Substitutions in a minibinder against enoyl-CoA hydratase DpgB

The target was the enoyl-CoA hydratase DpgB from Actinacidiphila acididurans.

Target sequence: MVLRTAPVTAGGREVARVDLDLSVPLTAETVAAVGDACARATASASPLLILRLTGGAATDVPWPGQVDVYLVNKWEGALRRLERLDAYTVAVLDGRCSQGAFELLLATDHHLATHESTVSLSGRTDGVWPGALLHRLVHQVGLAKARRLALLPADLDAAALMDLDVLDNLVVDAESGIAEVVARAGGVDGTEVAVRRQLLLDAVTVGYEDALGTHLAACDRALRRAKAGV

Starting binder sequence: GKLTDDELFELISREAERRQKEYLRENYGEEEGREILERFLRELGEDIYSKARSFLPTLSPRGVINFLVSSVKLFAKDVTR

Modelled complex:
Amino acid sequence: MVLRTAPVTAGGREVARVDLDLSVPLTAETVAAVGDACARATASASPLLILRLTGGAATDVPWPGQVDVYLVNKWEGALRRLERLDAYTVAVLDGRCSQGAFELLLATDHHLATHESTVSLSGRTDGVWPGALLHRLVHQVGLAKARRLALLPADLDAAALMDLDVLDNLVVDAESGIAEVVARAGGVDGTEVAVRRQLLLDAVTVGYEDALGTHLAACDRALRRAKAGV
Amino acid sequence: GKLTDDELFELISREAERRQKEYLRENYGEEEGREILERFLRELGEDIYSKARSFLPTLSPRGVINFLVSSVKLFAKDVTR
């Protein structure tokens, strides 16, 4: 039950928005909520998927709670689906957020937070949960910054996240930040975003000679589409 | 070399086709995956494979395979939206 007033583009088109409260530990319902958000964006052919992430700072049950590897694998599958979505994806941290919210944010294209937002990498007795965090974080900020952020239990404020290149911008409040992004990006073609995103992600791990084939296929497609549209 | 460019391209094409079929089956199921591949080959096949052959001197064999496989993945995305 996360449907609120849908953001509207300058052309009057509603975009997919889901508010996720991650105050609870990782469960099958958590995984389903991410999948449902992706499905909603796909079903409406939305150019954007906006995730407002709340809750889940260290409480009685720190993230991820009681899990098995099969549930963790399903969580990773949901994050990979989000990463490949045919939409520009935006995450907004709003308040005191869990490591689960951080993992979700790192799977999106554009990372926003309110000035007062925090992320908790709270330790249980055995330390920080590895989760879906570490690989994506290293790829975004590099090993040195990732070590400073993620090896020890910590509460990280929005300024620190911005300084370490985790966030793309700080916003006055979640609603104004969402409105601005929708105004600026609401006209994009979500499929074209997805094609470019995959080229960026591949460039991190694939050698130039092998990546050139994928790049040429994307260019060739773009040229064919331009000819057909004109 | 021991293989001509045409012989090398034949091996590349067979491997690429195997990967194209696997991708389409896994992502679209047996029937729809087959239909997408048939449509790809009919609409773009000659053009795409001619380009792939022309790239062989400058791309690695894996690069040419990636061009052929990515072309199918992108086509599938476009025709199923």

All structures and binding changes described here were computed, not measured at the bench.

The first mutant was F55Y/S70M/K73Q. In the starting binder, F55 on helix 2 lay against target L216; on helix 3, S70 touched target T214 and K73 had no stable partner. Under these substitutions, predicted affinity moved upward, and the mutant became the current lead. Y55 kept the same contact, M70 spread across target Q198, T214 and A217, and Q73 hydrogen-bonded to Q198. The longer methionine and the new polar contact plausibly helped, though their contributions could not be separated.

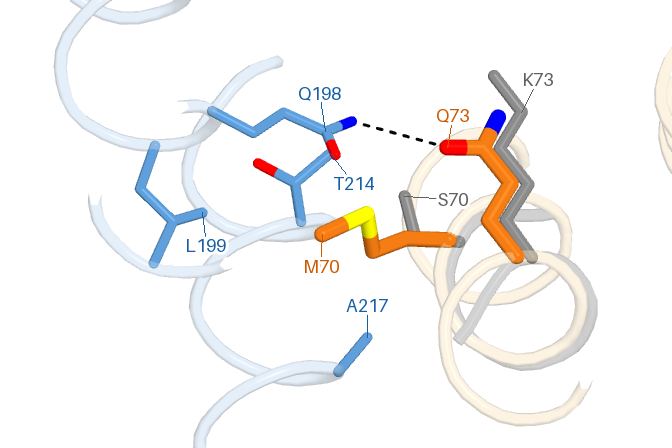
S70M and K73Q, with old side chains gray, new ones orange, and target Q198, L199, T214 and A217 blue. These views use one predicted model apiece and draw its polar contacts as dashes; the text goes by what most predictions agree on, which may be fewer bonds.

N66T/L74E altered two helix 3 residues: N66 had hydrogen-bonded to the backbone of target D210, and L74 had rested on target V195, A218 and R221. This variant was predicted to bind far less tightly than the current lead. It could not be placed reliably on the target, so its contacts were unknown. A likely cost was putting a carboxylate on a largely nonpolar patch, although N66T may have contributed.

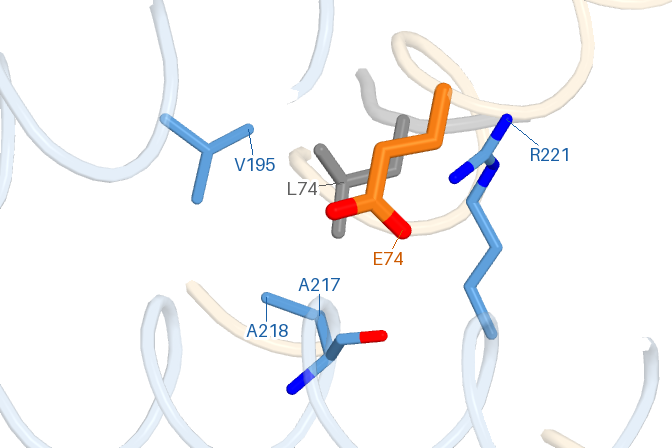
L74E with target V195, A217, A218 and R221.

In S60R/S71W, the loop serine at 60 had hydrogen-bonded to target D210, while S71 on helix 3 had only grazed target A217. Modelled against the target, the mutant showed a gain in affinity and was carried forward. R60 lay along target E209 and formed a salt bridge with D210. W71 covered target A217, D220, R221 and R224 and hydrogen-bonded to D220. Both seemed well matched, with a cation beside two acids and a broad ring over surface that serine could hardly reach.

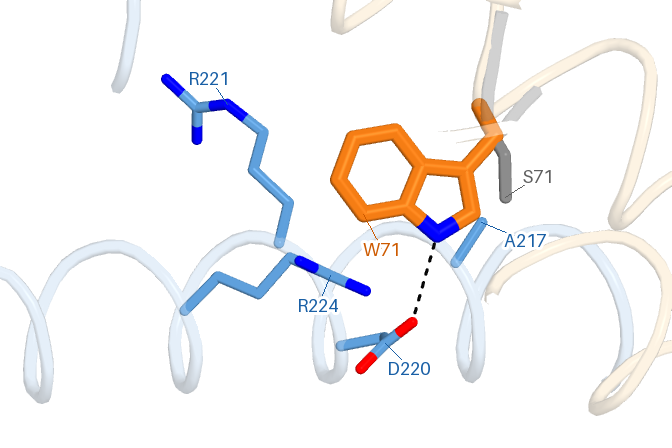
S71W with target A217, D220, R221 and R224.

R60D reversed the charge of the loop arginine that met target E209 and D210. Following this substitution, predicted binding was greatly reduced. D60 sat close to target D210, exchanging a salt bridge for likely repulsion. As a lone substitution, it gave good evidence that this acidic stretch disfavors another acid.

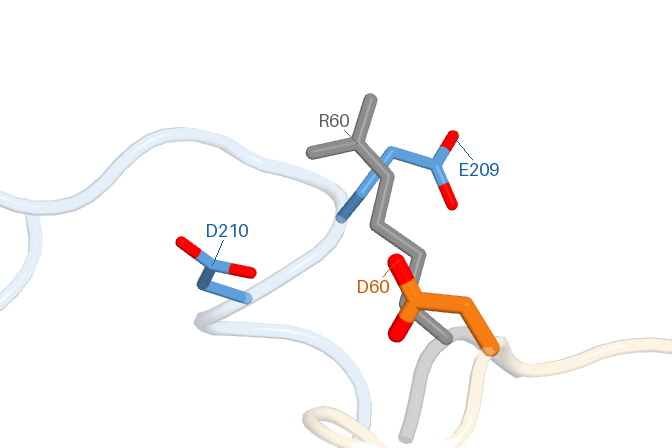
R60D with target E209 and D210.

Next came I48M/F67Y/Q73L. Binder I48 had brushed target D220 and R224, F67 had covered target G213, L216 and A217, and Q73 had bonded to target Q198. With these changes, computed affinity moved downward, and the current lead stayed. M48 reached target R224 and Y67 added a hydrogen bond to target D220, but L73 could not bond to Q198. That loss, or the cost of burying the tyrosine hydroxyl, may have outweighed the new contacts.

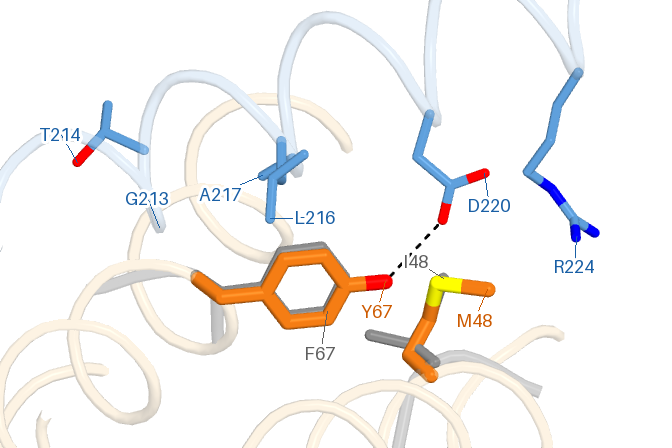
F67Y and I48M with target G213, L216, A217, D220 and R224.

W71R/L74E put charges in place of the tryptophan spanning target A217, D220, R221 and R224 and the leucine touching target V195, A217 and R221. The variant was expected to bind far more weakly than the current lead, and no dependable binding geometry emerged. Both mutants containing L74E had now behaved this way, casting suspicion on the glutamate, though neither tested it alone.

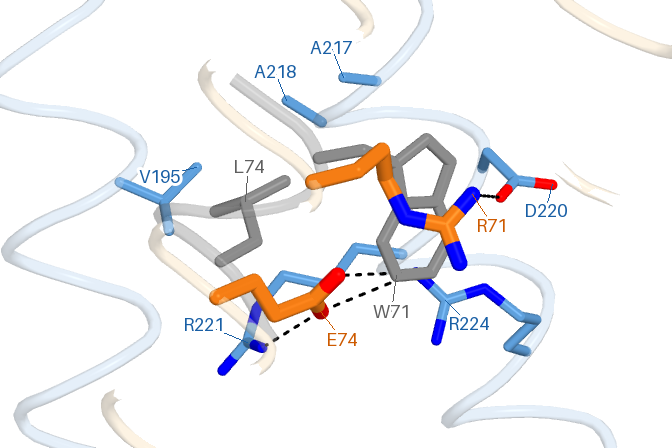
W71R and L74E with target V195, A217, A218, D220, R221 and R224.

L59A/F67M/Q73M replaced a loop leucine lying on target L212 and L216, the phenylalanine over target G213, L216 and A217, and the glutamine bonded to target Q198. The prediction for this mutant was a large loss in affinity. A59 and M73 made no lasting contacts, M67 retained only target G213, and binder M70 slipped off Q198. The loss probably reflected thinner hydrophobic packing together with the missing hydrogen bond.

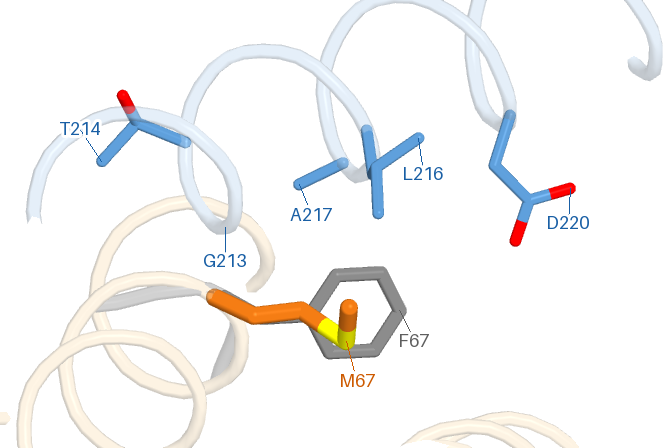
F67M with target G213, T214, L216, A217 and D220.

K51Y/W71E changed both residues bonded to target D220: K51 on helix 2 had formed a salt bridge with it, and W71 a hydrogen bond. Following these substitutions, modelled binding was reduced. Y51 still touched D220 but offered no charge. E71 paired with target R224, yet sat near D220 and no longer covered target R221. The aspartate had thus traded a positive neighbor for a negative one, a plausible reason for the decline.

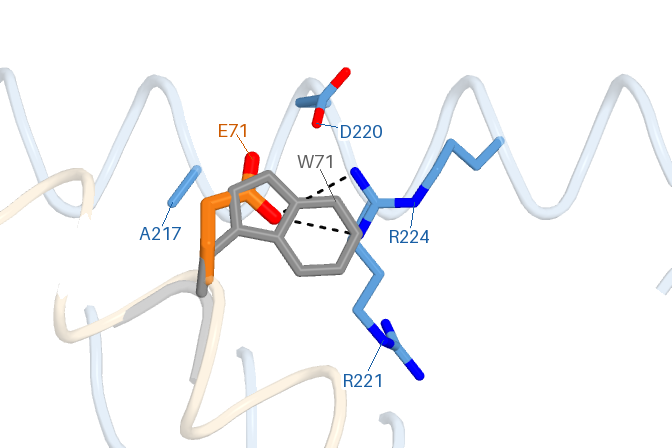
W71E with target A217, D220, R221 and R224.

In L44R/K77E, binder L44 on helix 2 had scarcely reached target R224, whereas K77 on helix 3 had formed a salt bridge with target D86 and leaned on T191. Under this pair, predicted affinity fell sharply. Each new side chain faced its own charge, R44 near R224 and E77 near D86, and binder L74 lost contact with target V195. Repulsion at either site could have been responsible.

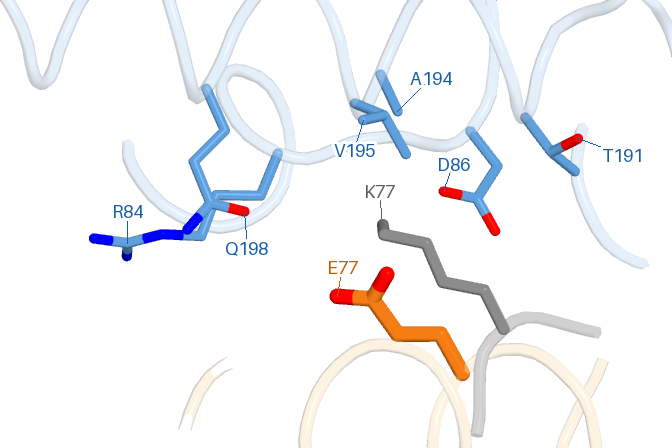
K77E with target R84, D86, T191 and V195.

K51R/W71Y again replaced the lysine paired with target D220 and the tryptophan covering that aspartate and its neighbors. This variant was predicted to bind about as tightly as the current lead, which was retained. R51 preserved the salt bridge, while Y71 lay over target A217, D220 and R221 and hydrogen-bonded to D220 and R224. A cation and a hydrogen-bonding aromatic apparently mattered more than their exact identities.

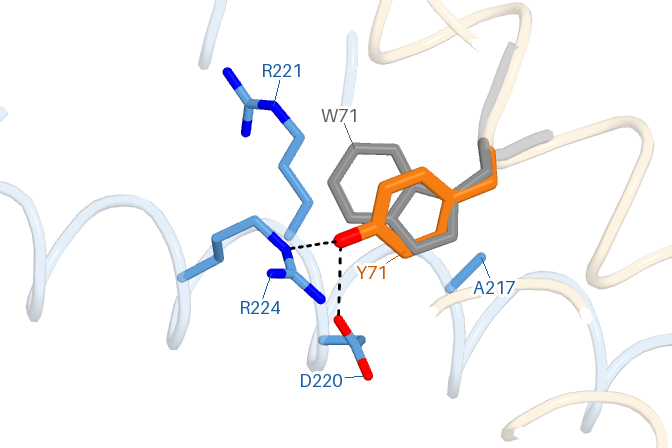
W71Y with target A217, D220, R221 and R224.

G63S added a small side chain early in helix 3, where glycine had made only glancing contact with target D210 and G213. The computed result was a gain in affinity, making this the current lead. S63 nestled against target D210 and hydrogen-bonded to the backbone of E209, D210 and G213. Serine seemed small enough to fit this close approach while offering a hydroxyl to the main chain.

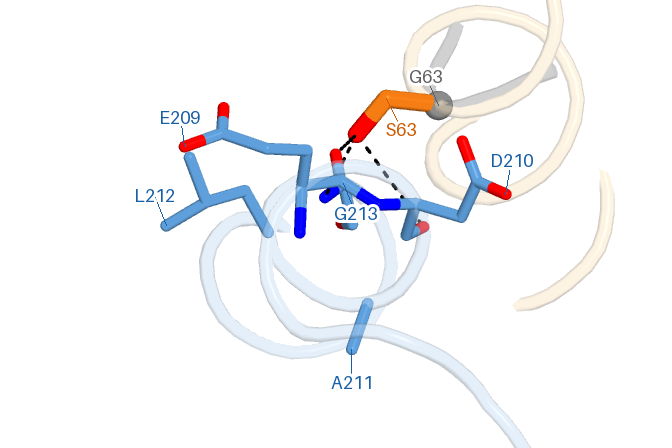
G63S with target E209, D210, A211, L212 and G213.

R60H/L74F/K77A altered the arginine paired with target D210, the leucine on target V195, A217, A218 and R221, and the lysine paired with target D86. Following these changes, predicted binding was much reduced. F74 kept the leucine's partners, but both salt bridges vanished and binder S63 lost its hold on target D210 and G213. The missing polar contacts offered the simplest explanation, although the bulk of F74 could not be excluded.

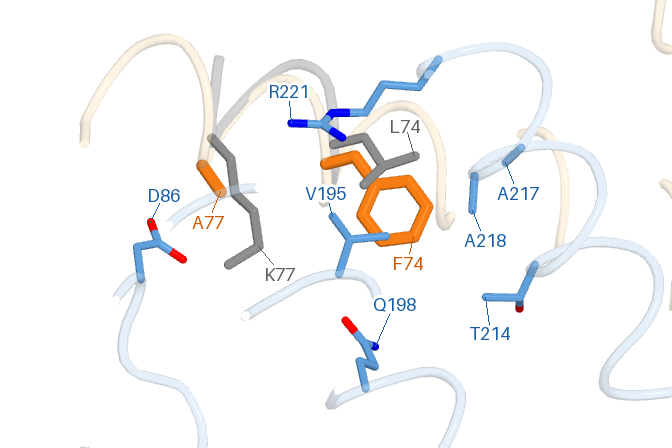
L74F and K77A with target D86, V195, A217, A218 and R221.

S63R replaced the serine bonded to the target backbone at E209, D210 and G213. Under this substitution, modelled affinity dropped steeply. R63 gained a salt bridge to target E209 and touched L212, but the backbone bonds disappeared, and binder Y55 and R60 lost their packing against target L216 and E209, respectively. Arginine was probably too large here, despite its complementary charge.

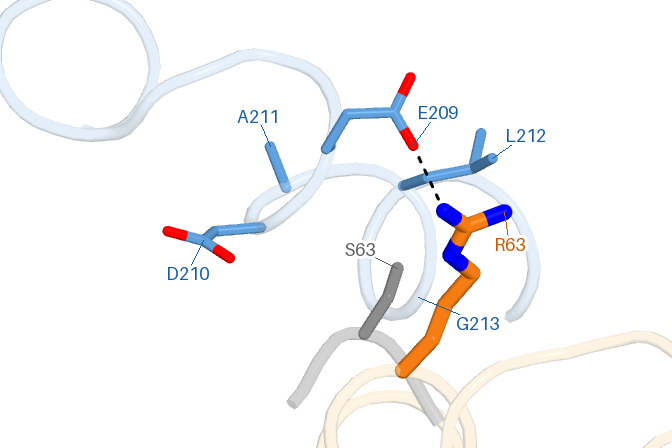
S63R with target E209, D210, A211, L212 and G213.

L59V/F67A/L74W changed three hydrophobic residues. Binder L59 by now only skimmed target L216, F67 covered target G213, L216 and A217, and L74 sat on target V195, A217, A218 and R221. The mutant was expected to bind far less tightly than the current lead. V59 touched target L212 and W74 kept the leucine's partners, but A67 reached only G213, and binder S63 and N66 lost backbone bonds to target E209 and D210, respectively. Removing the phenyl ring likely left a gap, and tryptophan may also have shifted the helix.

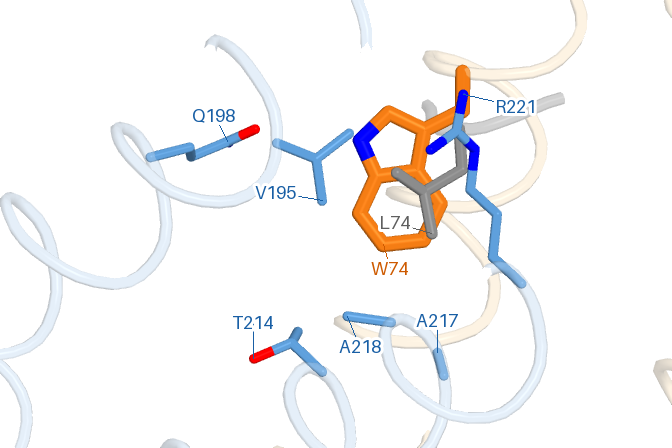
L74W with target V195, A217, A218 and R221.

L59I/F67W exchanged the same loop leucine, at the edge of target L216, and enlarged the ring over target G213, L216 and A217. The prediction showed essentially no change in affinity, and the substitutions were not kept. I59 met target L212, and W67 held the phenylalanine's contacts while extending to target D220, against which binder K51 no longer packed. A larger aromatic therefore seemed tolerated, without evident benefit.

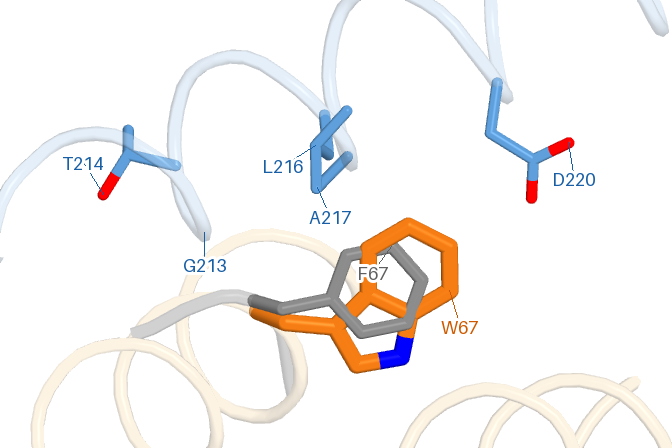
F67W with target G213, T214, L216, A217 and D220.

The best design carried F55Y/S60R/G63S/S70M/S71W/K73Q. It had a confidently modelled interface and was predicted to bind far better than the starting binder.

Final sequence: GKLTDDELFELISREAERRQKEYLRENYGEEEGREILERFLRELGEDIYSKARSYLPTLRPRSVINFLVMWVQLFAKDVTR

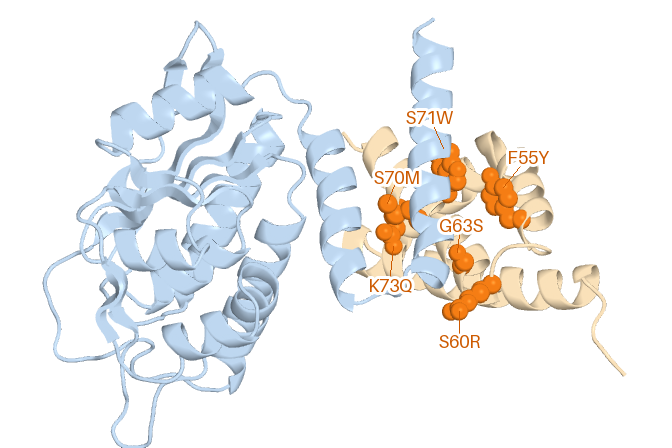
The final complex, with the target pale blue, the binder pale orange, and side chains that differ from the start as orange spheres.

Overall, the predictions favored a binder whose helix 3 laid a nonpolar face along the target helix running from E209 to R225. That face used phenylalanine at 67, methionine at 70, tryptophan at 71 and leucine at 74, with tryptophan at 67 and tyrosine at 71 each tolerated in a double mutant. Serine at 63, bonding to the target backbone, was the only gain traced to a single substitution. Around this core, the favored designs kept cations at binder positions 51, 60 and 77, opposite target D220, D210 and D86, and glutamine at 73 opposite target Q198.

The predictions argued most directly against an acid at binder position 60 and a long side chain such as arginine at 63. Combined substitutions also cautioned against acids at 71, 74 or 77, losing the ring at 67, and replacing the polar glutamine at 73 with a hydrophobic residue.